Scientist: The site on bacterial 3-hydroxyacyl-[acyl-carrier-protein] dehydratase FabZ mixes greasy side chains, charged ones and backbone groups that need hydrogen-bond partners. How does a minibinder suit them all?

The target is: MRFYLLDRVEEIQLNEWAKGIKCWSLSDDVFAEHFPGFPIVPGVLQIESMAQLMGILIEHSYKLSYPDAGKAYPLLSIVQKAKFREPIIPGDQCIVTAKLTSLDIMRATGTAEMHVEGKLKAQSDLSFTIMDGNQIPHNPFIQQRDEYYMALNVKNSIKNR

The starting binder is: SDIFDELYDYEFDFSGLSDEEILKQIEKKIEKLKKLVDDAVESGKDEYTPEEIEQLYELAEYVKDEYFKLFELFKNQ

Backbone model:
Amino acid sequence: MRFYLLDRVEEIQLNEWAKGIKCWSLSDDVFAEHFPGFPIVPGVLQIESMAQLMGILIEHSYKLSYPDAGKAYPLLSIVQKAKFREPIIPGDQCIVTAKLTSLDIMRATGTAEMHVEGKLKAQSDLSFTIMDGNQIPHNPFIQQRDEYYMALNVKNSIKNR
Amino acid sequence: SDIFDELYDYEFDFSGLSDEEILKQIEKKIEKLKKLVDDAVESGKDEYTPEEIEQLYELAEYVKDEYFKLFELFKNQ
Repeated sequence: MRFYLLDRVEEIQLNEWAKGIKCWSLSDDVFAEHFPGFPIVPGVLQIESMAQLMGILIEHSYKLSYPDAGKAYPLLSIVQKAKFREPIIPGDQCIVTAKLTSLDIMRATGTAEMHVEGKLKAQSDLSFTIMDGNQIPHNPFIQQRDEYYMALNVKNSIKNR
Repeated sequence: SDIFDELYDYEFDFSGLSDEEILKQIEKKIEKLKKLVDDAVESGKDEYTPEEIEQLYELAEYVKDEYFKLFELFKNQ
């Protein structure tokens, strides 16, 4: 189950940007096979980490921009660009940043980056389809996501609601 | 570290491309990757340990698999 690719949300500036933290541990199951003796975080997990932060930024920006709409569930639909410059390894503290480029009622786009100790490790250009929460009844992923956001303290990270 | 950094430093840009154009780009990148690894192993044979050579081939296979995983993320929009 691919789900918890952020450890903290540090700050959200609605309609603009967000900042978070992700740390992989050597005990994470992915490193059992990727790779013995030289663990490297897969690029697709880096994309998912950046996408989760962007999704949080989109969801809360959407509520501000479209207050009469139902709850938004942004889904990653397109990875338009991705760049992986240096490996991320277990024990690295990844600073994840997301910047919103466009947002309308059905779609959003933005850019995201991962840095470790000030060095740029990965970048992505991402596009999202925004689903109406009323179209996803009895979805266990929604409940898990709500619990996850509480653990991340998302509501207290928002500036200028 | 030079060849490891060069193998890891990868990117793709699928903006405005058809699936066929994307697959052609991926094939081209994979051929470059194979050549880079083969050339490095042949020219640096006495410089690398057998374990380092194994790591080079594993890293190259990882980057190849990443291109196809990222293509699948692009396709499944």

Colleague: Initially, the binder's short strand pairs with the target's backbone at A82 and F84, while its third helix runs from target F38 past V44 to I78. All structures and effects here come from comparing computed predictions, and none is measured.

Scientist: What does the first trial, E11D + L73F in the binder, do?

Colleague: It is expected to reduce affinity. On the binder's strand, E11 forms salt bridges with target K83 and R85, while L73 in the third helix rests on target V79. Shorter aspartate may reach those charges poorly, but there is no reliable pose to check.

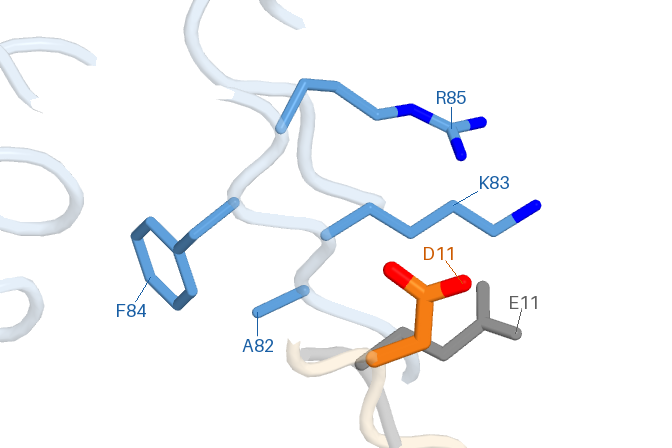
E11D is shown near target A82, K83, F84 and R85, with the old side chain gray, the new orange and target residues blue. Dashes in these pictures mark polar contacts in a single prediction; the description keeps to bonds found in a majority of the models.

Scientist: And F12M + L70Y?

Colleague: Expected affinity drops sharply. Binder F12 lies against target V79 and A82, and L70, in the third helix, against target V44. Tyrosine might crowd that space, though the variant cannot be placed with confidence.

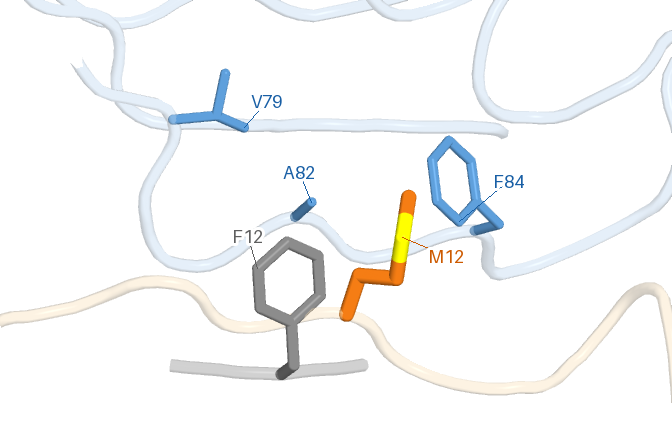
F12M is shown with target V79, A82 and F84.

Scientist: What about two loop replacements, F14Y + Q77T?

Colleague: They are expected to reduce affinity, so the starting design remains the template for further trials. Binder F14 pairs backbones with target Q80, and Q77 touches target I78. The new arrangement is too uncertain to explain the loss.

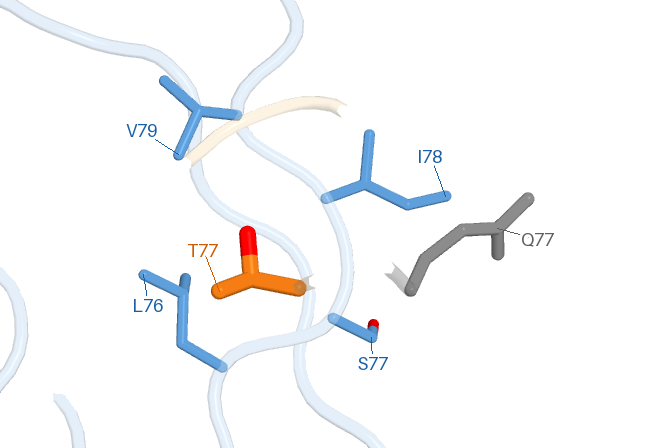
Q77T is shown with target L76, S77, I78 and V79.

Scientist: How does F12L + Y62F + F74N fare?

Colleague: It is expected to enhance affinity greatly, and becomes the template. L12 sheds the old packing but keeps its backbone bond to target A82. In the third helix, F62 gives up the hydrogen bond to target G43 and adds I40 to its target neighbors H34, F35 and P42, a largely nonpolar setting for a ring. N74 leaves target I78 to touch V79 and hydrogen-bond to its backbone, which phenylalanine's side chain cannot do. No single replacement can take the credit.

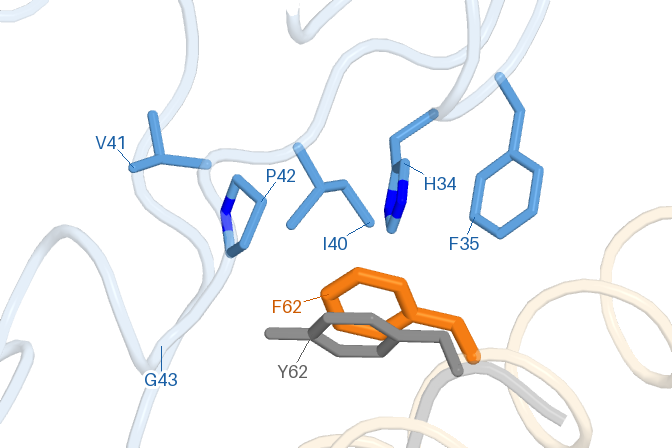
Y62F is shown with target H34, F35, I40, V41, P42 and G43.

Scientist: And S15T + E58Q?

Colleague: This pair is expected to enhance affinity and is carried forward. Loop residue T15, like the serine, only grazes target Q80. In the third helix, Q58 settles against target F35, which glutamate merely brushed. A neutral amide may suit that aromatic surface better, although its effect is not isolated.

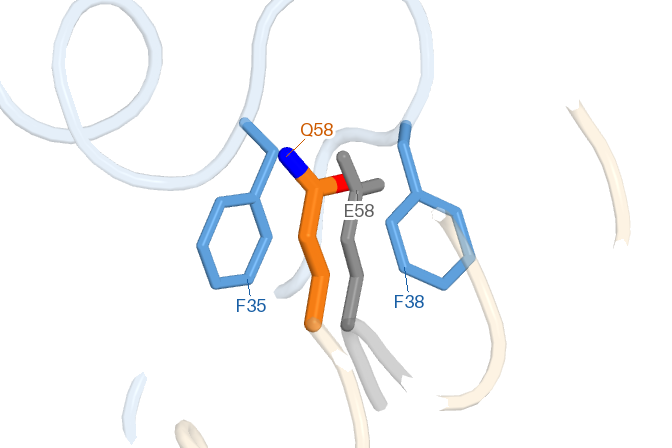
E58Q is shown with target F35 and F38.

Scientist: What comes of Y10Q + L73Q?

Colleague: A large reduction in expected affinity. Strand residue Q10 keeps the backbone bond to target F84 but loses tyrosine's packing there. L73 sits against target I47 and V79, whereas Q73 only skims the surface. Both replacements probably sacrifice nonpolar burial.

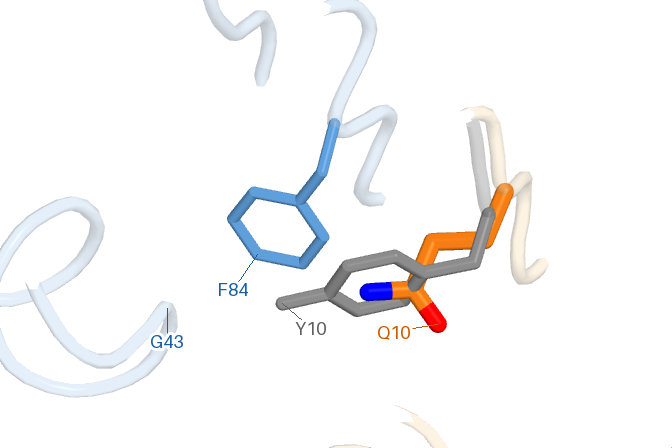
Y10Q is shown with target G43 and F84.

Scientist: And L73F alone?

Colleague: It is expected to enhance affinity, and joins the template. The larger ring keeps target I47 and V79 and adds V44, E48 and L76, apparently filling the space better. Binder T15 also gains hydrogen bonds to the backbone of target Q80, though some contacts elsewhere go. This casts suspicion on E11D in the first trial, but the template differed then.

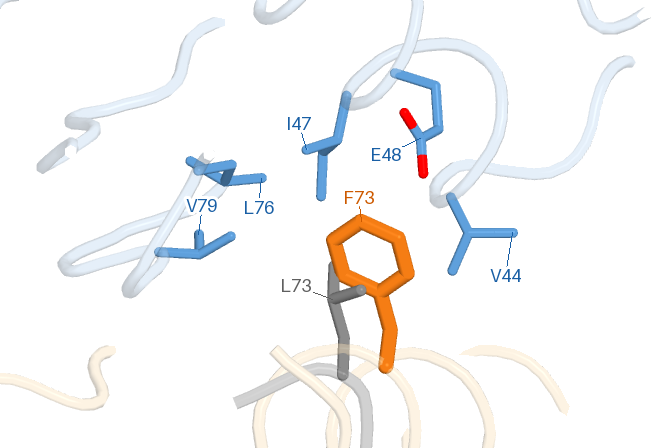
L73F is shown with target V44, I47, E48, L76 and V79.

Scientist: What does E66Q do in the third helix?

Colleague: Expected affinity is about unchanged, so E66 stays. Both residues touch target P42 and hydrogen-bond to the backbone of G43, suggesting that the charge is dispensable here.

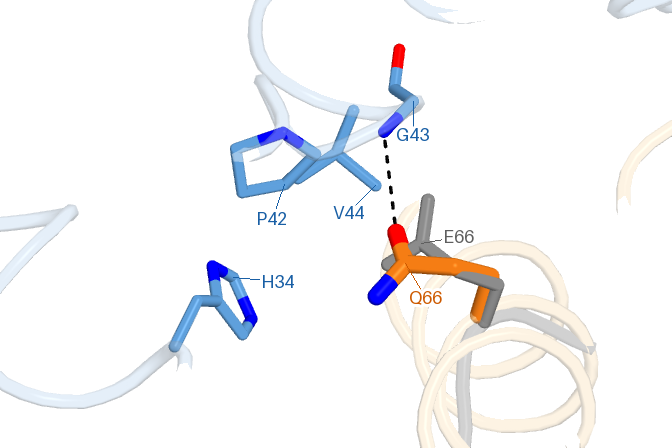
E66Q is shown with target H34, P42, G43 and V44.

Scientist: And E66I + L70V?

Colleague: Together they are expected to reduce affinity greatly. I66 touches target G43 and V44, but its hydrocarbon side chain cannot keep the hydrogen bond. Position 70 shifts from target F84 to V79, and binder F14 and T15 lose contacts. Leaving a backbone group unpartnered may contribute.

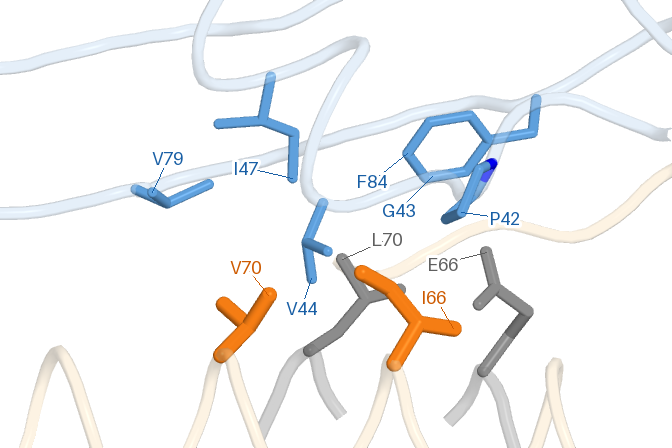
E66I + L70V is shown with target P42, G43, V44, I47, V79 and F84.

Scientist: How about E66Q + L70I?

Colleague: This is expected to reduce affinity. Q66 retains the bond to target G43 and adds one to V44, while I70 keeps target F84 and adds I47. Against those gains, binder F14 loses target V79 and T15 loses its bonds to target Q80. The contacts give no clear explanation.

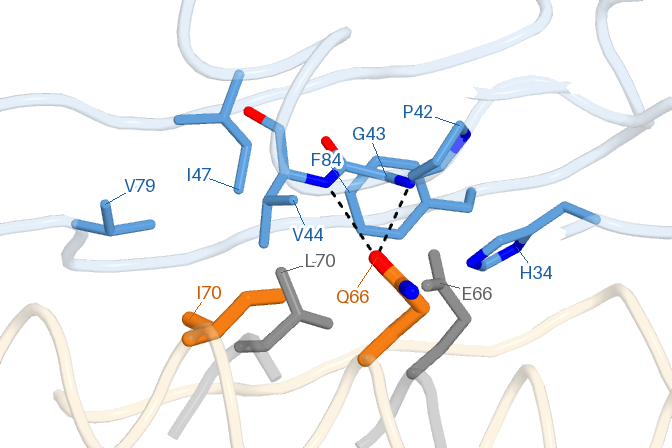
E66Q + L70I is shown with target H34, P42, G43, V44, I47, V79 and F84.

Scientist: And L70I by itself?

Colleague: It is expected to leave affinity much the same, and the template keeps L70. Isoleucine trades target F84 for I47 and V79, plausibly an even nonpolar exchange. The same F14 and T15 contacts vanish here, so their loss alone cannot explain the previous trial. Two individually tolerated replacements can be costly together.

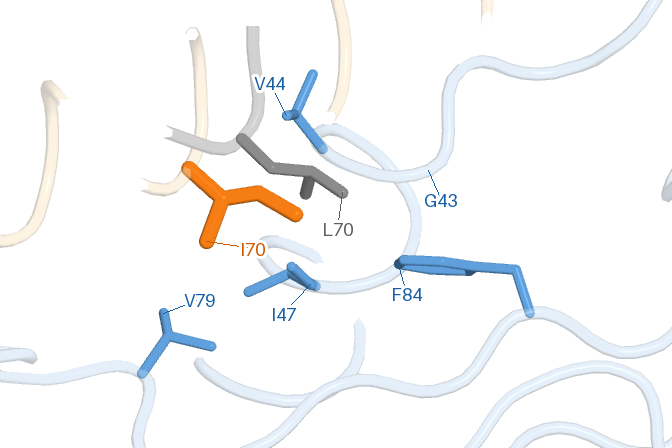
L70I is shown with target G43, V44, I47, V79 and F84.

Scientist: What follows from F4M + E11Y + L70Q?

Colleague: A steep fall in expected affinity. In the template, F4 in the first helix meets target F38, E11 pairs with target R85, and L70 meets target F84. The trial removes F4's ring and E11's charge and makes a greasy position polar. Any could matter, and no dependable pose emerges.

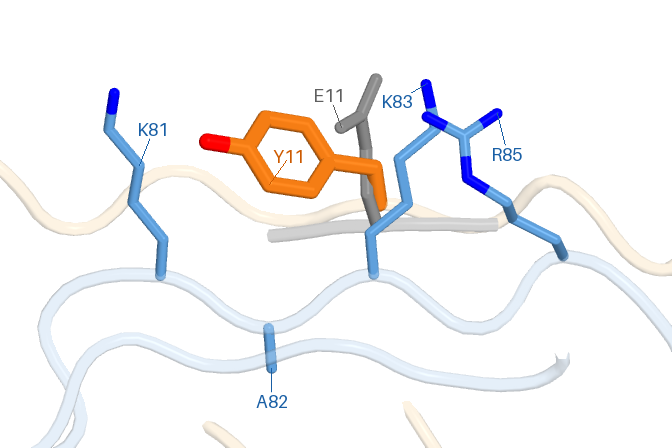
E11Y is shown with target K81, A82, K83 and R85.

Scientist: And Y8N, in the first helix?

Colleague: That replacement is expected to reduce affinity greatly. Tyrosine spans target F84, R85, E86 and P87, while asparagine reaches only P87. The broad ring apparently covers a surface that a small amide cannot.

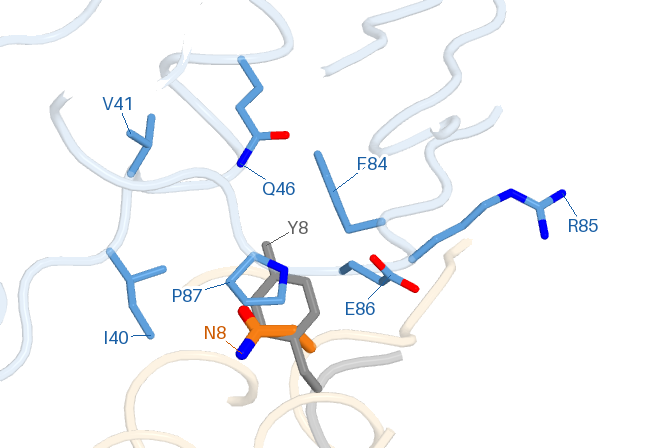
Y8N is shown with target I40, V41, Q46, F84, R85, E86 and P87.

Scientist: What about E51K, in the third helix?

Colleague: No appreciable change in affinity is expected, and it is not adopted. Neither residue makes lasting contact with the target, which probably explains why reversing the charge matters little.

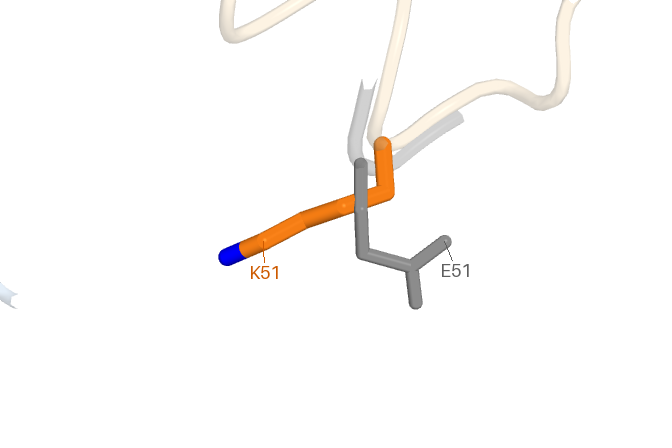
E51K is shown with no target residue near enough to draw.

Scientist: And D9R + L12M + Q77Y?

Colleague: The combination is expected to reduce affinity. Loop residue D9 forms a salt bridge with target R85, whereas R9 brings a like charge and hardly makes contact. M12 preserves the backbone bond to target A82. Y77 stays on target L76 and S77 and adds hydrogen bonds to target R2 and E48. Losing the salt bridge may outweigh those gains, but the effects are not separated.

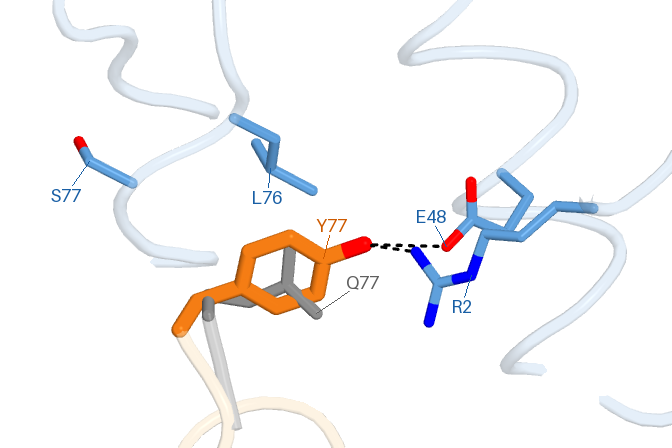
Q77Y is shown with target R2, E48, L76 and S77.

Scientist: How does E11Q + F14H + E66N fare?

Colleague: Predicted affinity is greatly reduced. Q11 cannot keep the salt bridge to target R85, H14 puts a more polar ring where phenylalanine meets target V79 and Q80, and N66 may be too short to bond to target G43. These are inferences, since the variant's placement is uncertain.

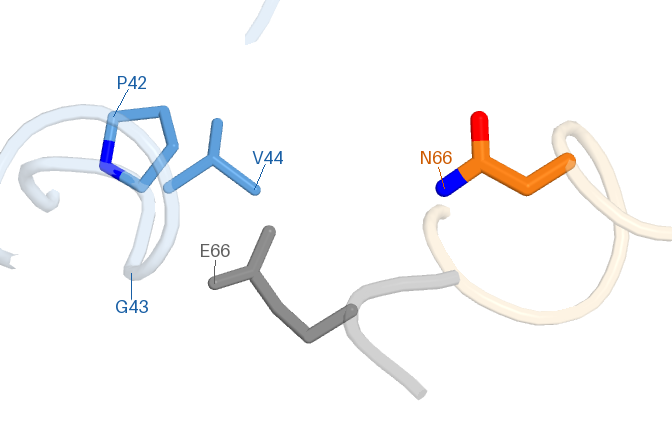
E66N, laid onto the template's pose, is shown with target P42, G43 and V44.

Scientist: Which design comes out best overall?

Colleague: The one carrying F12L + S15T + E58Q + Y62F + L73F + F74N. Its interface is confidently predicted, and these replacements are expected to enhance affinity greatly over the start.

Its sequence is: SDIFDELYDYELDFTGLSDEEILKQIEKKIEKLKKLVDDAVESGKDEYTPEEIEQLYQLAEFVKDEYFKLFEFNKNQ

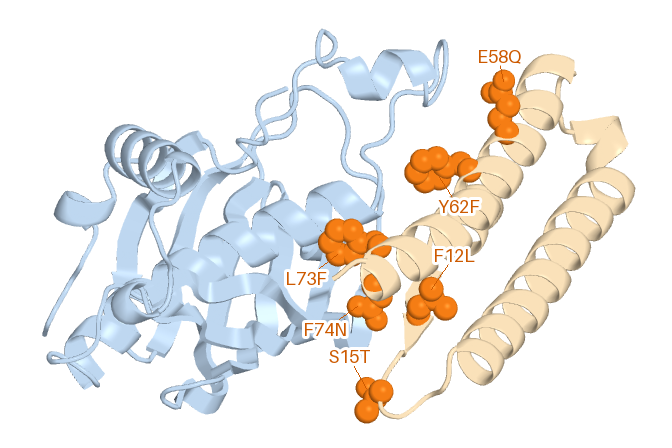
The final complex is shown with the target pale blue, the binder pale orange and side chains that differ from the start as orange spheres.

Scientist: So what does this target want from a binder?

Colleague: The predictions favor backbone pairing from binder positions 10, 12, 14 and 15 to target F84, A82 and Q80, supported by aromatic packing. The clearest cases are Y8 across target F84 to P87 and F73 among target V44, I47, L76 and V79. Combined trials also support Y10, F62, a neutral Q58, N74 bonding to the target's backbone, and acids at 9 and 11 facing target R85.

Binder position 66 appears to prefer a long hydrogen-bonding side chain, and 70 leucine or isoleucine, although E66Q and L70I are disfavored together. The predictions argue against swapping packed rings for amides, putting positive charge beside target R85, or placing a hydrocarbon where target G43 takes a hydrogen bond.